# Mutations in a minibinder against a Bacteroidota TPM domain-containing protein

The starting design was a 68-residue minibinder whose fourth strand paired with a strand of its target, a TPM domain-containing protein from Bacteroidota. All structures and binding effects described here were computed, not measured.

Target sequence: MYVSIEEFLSRKEEQDVIKAIRQAELNTSGEIRIHLENSCEKDPMTRAHEVFAILDMHNTQQQNAVLIYVAVNDQQFAIYGDKGIDKVVGADFWTRIKDEMASHFKAEAYAKGLAEGVKGVGEQLKSHFPWHPSDENELPDSLSTS

Starting design: MEFLIKDENLIAGWEIEKDEDSDDYEYSLMLRNEGGVYYYWDGRTFASEEEARDRARENLAKVVEVFR

In silico complex, binder last:
Amino acid sequence: MYVSIEEFLSRKEEQDVIKAIRQAELNTSGEIRIHLENSCEKDPMTRAHEVFAILDMHNTQQQNAVLIYVAVNDQQFAIYGDKGIDKVVGADFWTRIKDEMASHFKAEAYAKGLAEGVKGVGEQLKSHFPWHPSDENELPDSLSTS
Amino acid sequence: MEFLIKDENLIAGWEIEKDEDSDDYEYSLMLRNEGGVYYYWDGRTFASEEEARDRARENLAKVVEVFR
């Protein structure tokens, strides 16, 4: 069944997810973005790769940005972690994030799944890349759509 | 994790999991290169591990051609 972006997250849920991203980034130089699209012709991993570049997310000092990409029509997601964060997290970390998000998506609790994924990533970013005083990262749109 | 490719510049594989409640199988995909790591999940389930593995292999093979 087709689900539009507006039906995927309510206004309240959208604000909750944005707040989760801001909280996750509070004490770290790392950046987290969520990008929602109705669908894509390419597979979501390939599309996440493209979106990461479009959003210029490789442009962090420590290569520690994370993108969560969602194709909302089919409730599919992809996670892309830049090489800086990937090198420092534990072997099971990404699987744990994927499992947490998938569990909520199966229950149609999409906002909660996204918020929990963001929270888990944020804990690792805070641990490995603590707040940097000269970090002027911008969050005008922590959640984007195409 | 089972691997389609595991070499110096590219690691790509899948995980097959059995849902405790339904006895269905599902997969997730992973790809890691010099740029970082990608994980993918789509929520499809299968009655057998072999079917889930076949779909994971098929989908990942297409993705790998993009990331070579």
């Amino acid at each position: 069944m087709y689900v539009s972006i507006e039906e995927f997250l309510s206004r309240k849920e959208e604000q909750d997810v944005i707040k989760a991203i801001r909280q996750a980034e509070l004490n770290t130089s790392g950046e987290i973005r969520i990008h929602l699209e109705n669908s894509c012709e390419k597979d979501p991993m390939t599309r996440a790769h493209e979106v990461f570049a479009i959003l210029d997310m490789h442009n962090t000092q420590q290569q520690n940005a994370v993108l969560i990409y969602v194709a909302v029509n089919d409730q599919q997601f992809a996670i892309y972690g830049d090489k800086g964060i990937d090198k420092v997290v534990g072997a099971d970390f990404w699987t744990r994030i994927k499992d947490e998000m998938a569990s909520h998506f199966k229950a149609e609790a999409y906002a909660k799944g996204l918020a929990e994924g963001v929270k888990g990533v944020g804990e690792q970013l805070k641990s490995h890349f603590p707040w940097h005083p000269s970090d002027e990262n911008e969050l005008p749109d922590s959640l984007s759509t195409s | 994790m089972e691997f389609l490719i595991k070499d110096e510049n590219l690691i790509a594989g899948w995980e097959i999991e059995k849902d405790e409640d339904s006895d269905d199988y599902e997969y997730s995909l992973m790809l890691r290169n010099e740029g970082g790591v990608y994980y993918y999940w789509d929520g499809r389930t299968f009655a057998s591990e072999e079917e889930a593995r076949d779909r994971a292999r098929e989908n990942l093979a297409k993705v790998v051609e993009v990331f070579r």

The binder's Val37, Tyr39 and Trp41 formed backbone hydrogen bonds with the target's Gly81, Ile79 and Phe77. On one side of this pairing, the binder's Tyr38, Tyr40 and helix gathered around target Met45. On the other, Tyr39 and Trp41 lay against the target helix bearing Trp94 and Lys98. Each design below was made from the best one so far, called the reference, and compared with it.

(1) With methionine in place of the binder's Leu29, the design was expected to bind just as tightly as the reference. Both flexible, nonpolar methionine and branched leucine packed against target Met45.

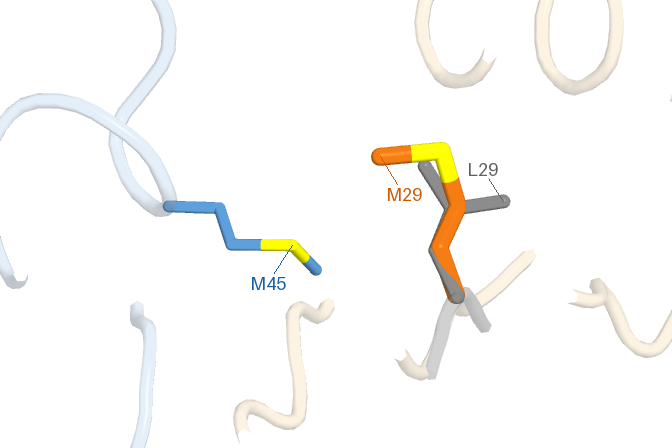
Methionine (orange) in place of Leu29 (gray), with target Met45 (blue). Here and below, any dashes link polar atoms that lie close in one sampled model; the description keeps to bonds found in a majority of the models.

(2) For glutamine in place of Ser28, the predicted strength of binding shrank. Glutamine kept serine's hydrogen bond and packing with target Lys98, but the binder's Glu15 lost its salt bridge to that lysine and its hydrogen bond to target Thr95. The longer side chain may have crowded this polar cluster.

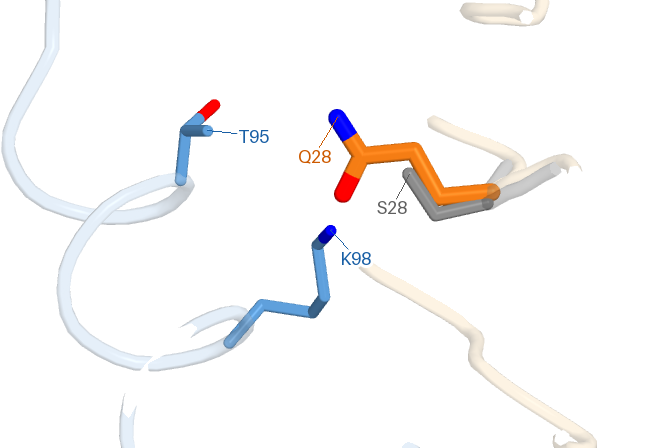
Glutamine in place of Ser28, with target Thr95 and Lys98.

(3) Leucine in place of Asp19 likely made no change to binding. Either loop residue only grazed target Lys106, and the binder's Glu17 lost its salt bridge to target Lys98 without evident cost.

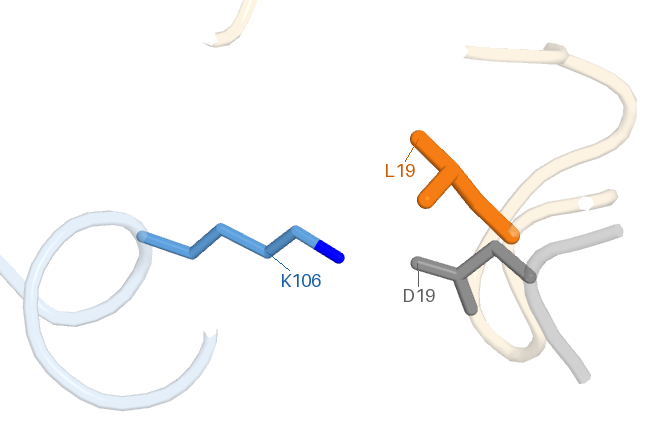
Leucine in place of Asp19, with target Lys106.

(4) Glutamate in place of Trp41 appeared to impair binding in the model. The backbone bond to target Phe77 survived, as did packing with Phe77 and Ala102, but the side chain no longer packed against target Lys98, Phe105 or Lys106. A smaller, charged group was probably a poor substitute for the indole on this largely nonpolar surface.

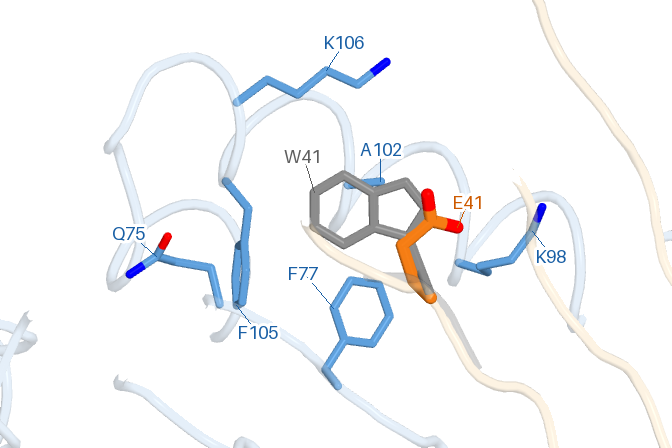
Glutamate in place of Trp41, with target Phe77, Lys98, Ala102, Phe105 and Lys106.

(5) With phenylalanine in place of Tyr40, the design was expected to bind more tightly, and it became the reference. The ring still packed against target Pro44, Met45 and Gln76. The hydroxyl's hydrogen bond to Gln76 disappeared, but the binder's Asp42 formed one instead, and its Gly43 gained a backbone bond to target Gln75. Removing the hydroxyl may have allowed the strand pairing to extend.

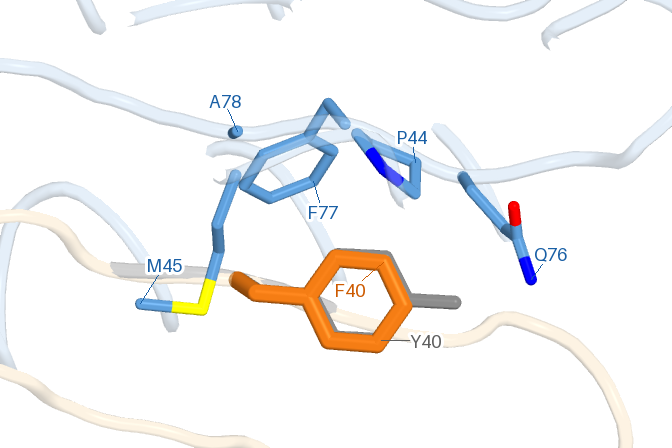
Phenylalanine in place of Tyr40, with target Pro44, Met45 and Gln76.

(6) For aspartate in place of Glu34, valine in place of Gly36, lysine in place of Tyr38 and histidine in place of Arg44, predicted binding weakened sharply. Asp34 gained a salt bridge to target Lys83, and Val36 packed against target Tyr80 and Lys83, but the binder's Gly35 lost its backbone bond to Lys83. Lys38 gave up tyrosine's hydrogen bonds and its packing with target Met45 and His49. Both bulk at position 36 and charge at position 38 were plausible causes.

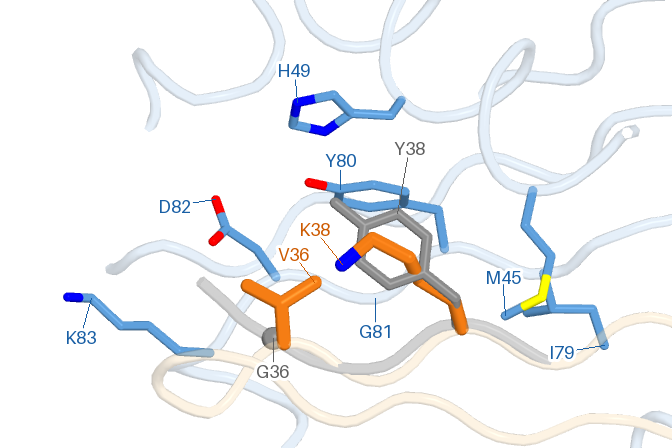
Lysine in place of Tyr38 and valine in place of Gly36, with target Met45, His49, Tyr80 and Lys83.

(7) Aspartate in place of Gly35, phenylalanine in place of Tyr38, leucine in place of Tyr39 and glutamate in place of Ala47 likely left binding unchanged. Phe38 still packed against target Met45 and Tyr80, and Leu39 against target Trp94, suggesting that the tyrosines' hydrogen bonds were dispensable. Asp35 kept the backbone bond to target Lys83, while Glu47 made no lasting contact.

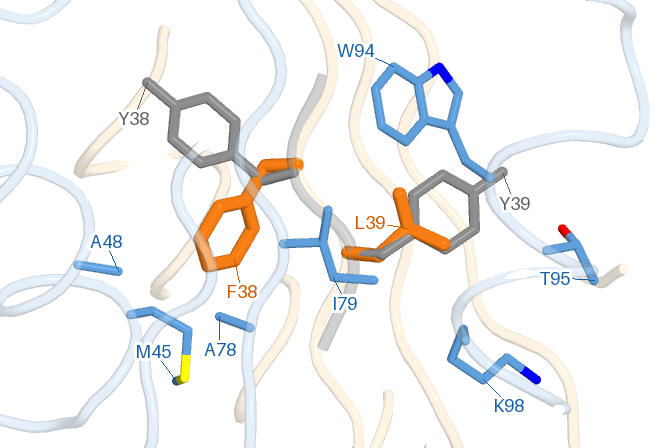
Phenylalanine in place of Tyr38 and leucine in place of Tyr39, with target Met45, Ala78, Trp94 and Thr95.

(8) Aspartate in place of Gly35, histidine in place of Tyr38, leucine in place of Tyr39 and serine in place of Phe40 appeared to leave modeled binding unaffected. His38 packed against target Met45 and Tyr80, and Leu39 against target Ile79 and Trp94. Ser40 touched target Met45 and Ala78 but no longer Pro44 or Gln76. The strand pairing persisted, which may explain why smaller side chains were tolerated.

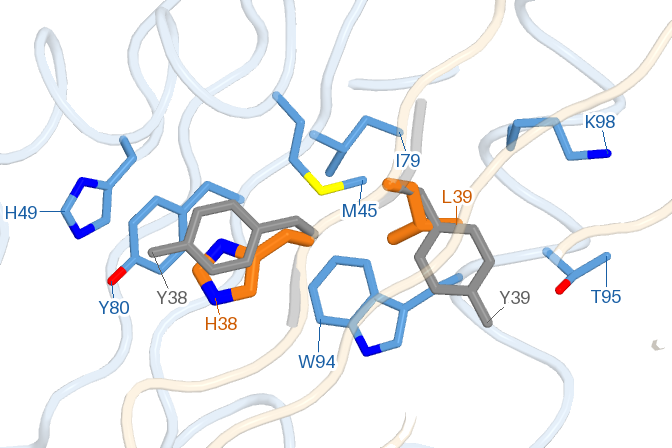
Leucine in place of Tyr39 and histidine in place of Tyr38, with target Met45, Tyr80, Ile79 and Trp94.

(9) With arginine in place of Glu26, phenylalanine in place of Tyr38, glutamine in place of Asn59 and leucine in place of Phe67, tighter binding was expected, and this design became the reference. Arg26 packed against target Lys106 despite their like charges, while the binder's Glu17 took over the salt bridge to that lysine and no longer sat near the like-charged target Asp99. Phe38 kept tyrosine's packing, Gln59 only brushed target Asp43, and Leu67 lay against target Met45 and His49. The rearranged charges may have helped, but the gain could not be assigned to one mutation.

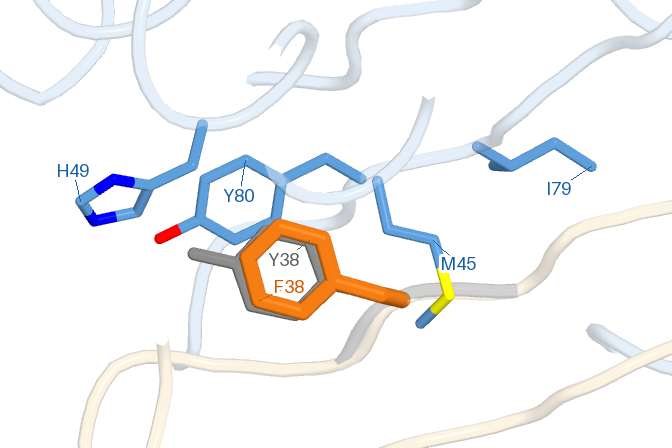
Phenylalanine in place of Tyr38, with target Met45, His49 and Tyr80.

(10) For valine in place of Phe38, glutamate in place of Arg44, lysine in place of Gln59 and phenylalanine in place of Leu67, the predicted strength of binding persisted. Val38 lost target His49 but retained Met45 and Tyr80, and Phe67 packed where leucine had. Binder positions 44 and 59 remained peripheral.

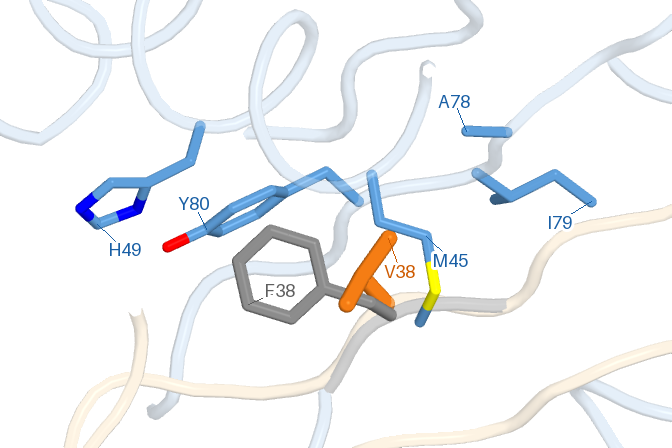
Valine in place of Phe38, with target Met45, His49 and Tyr80.

(11) Lysine in place of Arg32 likely made no difference to binding. The salt bridge with target Asp86 remained, so either positive group apparently served.

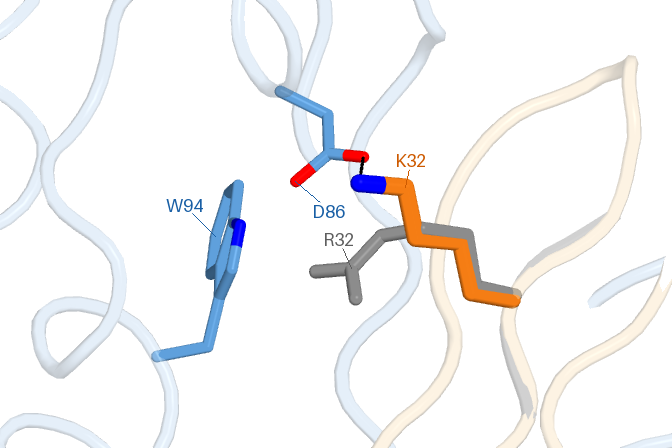
Lysine in place of Arg32, with target Asp86 and Trp94.

(12) Phenylalanine in place of Leu29, glutamate in place of Leu31, valine in place of Gly36 and histidine in place of Phe38 appeared to impair modeled binding severely. Phe29 and His38 still met target Met45, but Glu31 made no steady contact, and the binder's helix lost packing against target Asp43 and Met45. As in design 6, Val36 pressed against target Tyr80 and Lys83, and the backbone bond from binder Gly35 to Lys83 vanished. This recurrence cast suspicion on valine without isolating it.

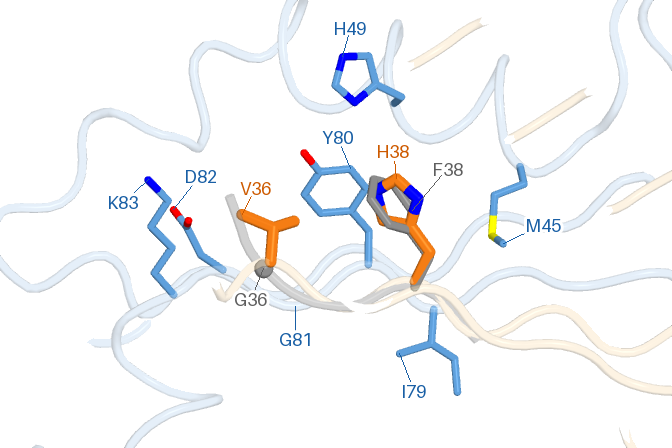
Histidine in place of Phe38 and valine in place of Gly36, with target Met45, His49, Tyr80 and Lys83.

(13) With tyrosine in place of Phe38, the design was expected to bind as tightly as the reference. The restored hydroxyl hydrogen-bonded to target His49 and Tyr80, perhaps only repaying the cost of shedding its water. Phe38 alone was therefore unlikely to explain the gain in design 9.

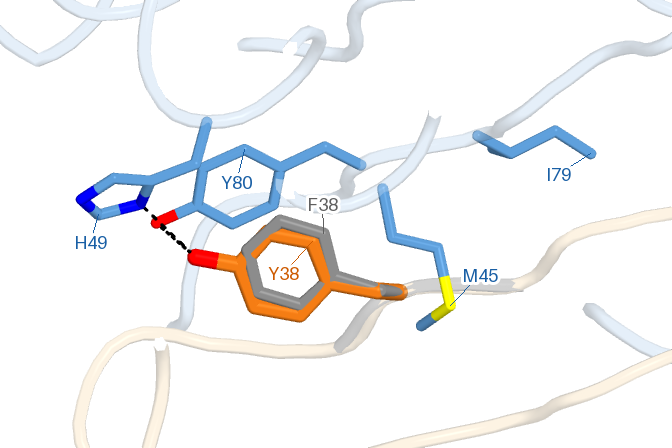
Tyrosine in place of Phe38, with target Met45, His49 and Tyr80.

(14) For glutamate in place of Gly36, predicted binding weakened. Glycine had made only glancing contacts, whereas glutamate hydrogen-bonded to target Tyr80, packed against Tyr80 and Lys83, and approached the like-charged target Asp82. The backbone bond from binder Gly35 to Lys83 was again lost. Together with the valine designs, this suggested that a side chain here pushed the adjoining loop off the target.

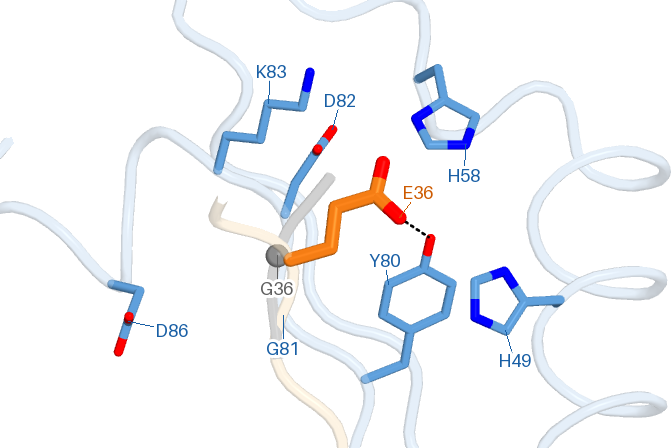
Glutamate in place of Gly36, with target Tyr80, Asp82 and Lys83.

(15) Histidine in place of Gly35, methionine in place of Phe38, serine in place of Asp42 and glutamine in place of Arg44 likely left binding as it was. Met38 kept the ring's packing partners and also reached target Ala48 and Ala78, possibly offsetting the loss of the backbone bond from binder Gly43 to target Gln75. His35 remained bonded to target Lys83, Ser42 held target Gln76 through a backbone hydrogen bond, and Gln44 stayed marginal.

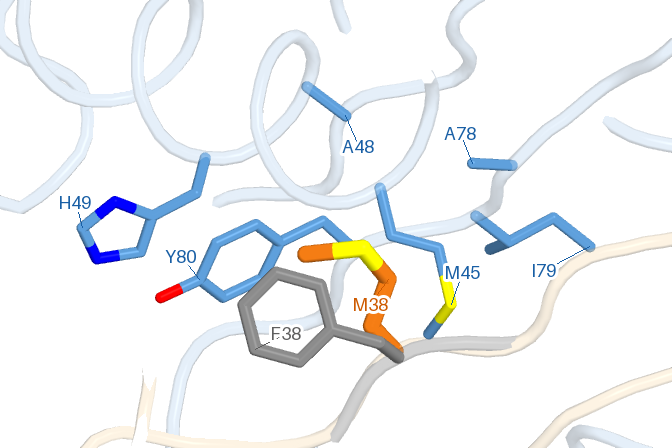
Methionine in place of Phe38, with target Met45, Ala48, His49, Ala78 and Tyr80.

(16) Valine in place of Met30, methionine in place of Tyr39, leucine in place of Trp41 and histidine in place of Gly43 appeared to impair binding in the model. Val30 lay clear of the target, and Met39 kept tyrosine's packing but not its hydrogen bond to target Thr95. Leu41 fell short of target Phe105 and Lys106, which His43 now touched, and nearby salt bridges were reshuffled. As in design 4, losing the indole was a plausible cause, though it was not isolated here.

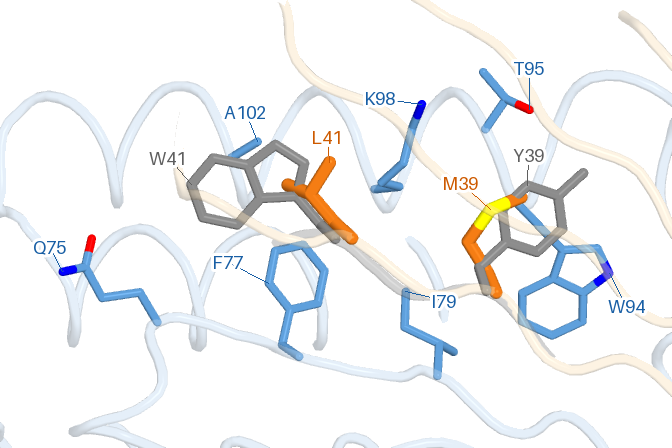
Leucine in place of Trp41 and methionine in place of Tyr39, with target Phe77, Trp94, Thr95, Lys98 and Ala102.

(17) With asparagine in place of Gly35, binding was expected to match that of the reference. The bond to target Lys83 ran through the backbone, which probably explained why asparagine, aspartate and histidine all preserved it.

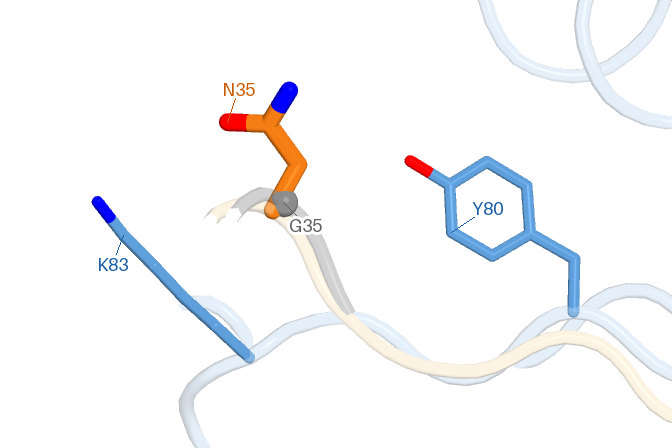
Asparagine in place of Gly35, with target Tyr80 and Lys83.

Design 9 was the best overall, with a confidently modeled interface and tighter predicted binding than the starting design. It carried Phe40 from design 5 along with Arg26, Phe38, Gln59 and Leu67.

Final design: MEFLIKDENLIAGWEIEKDEDSDDYRYSLMLRNEGGVFYFWDGRTFASEEEARDRAREQLAKVVEVLR

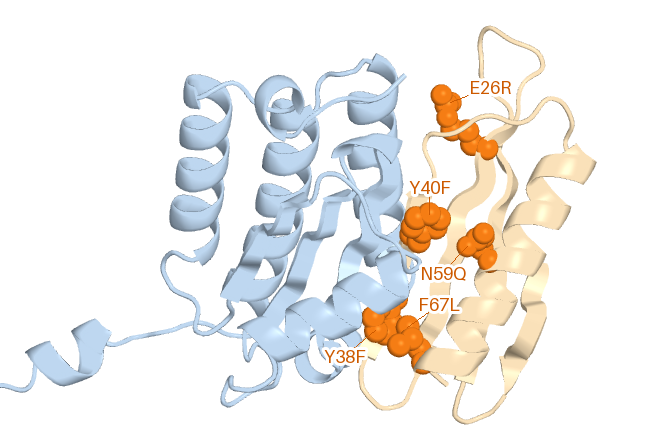
The final complex, with the target in pale blue, the binder in pale orange and side chains that differ from the start as orange spheres.

The predictions favored a binder strand paired with the target from Gln75 to Gly81, followed along the target by a backbone bond to Lys83. They favored glycine at binder position 36 and tryptophan at 41, spanning target Phe77, Lys98, Ala102, Phe105 and Lys106. Phenylalanine was preferred to tyrosine at binder position 40, and serine to glutamine at 28. Binder position 38 accepted varied uncharged side chains against target Met45 and Tyr80, and position 39 accepted tyrosine or leucine against target Trp94. Nonpolar residues at binder positions 29, 63 and 67 completed the cover over target Met45, while either positive residue at 32 paired with target Asp86. The changes to avoid were added bulk at binder position 36, even when it brought new contacts, and a smaller or charged replacement for Trp41.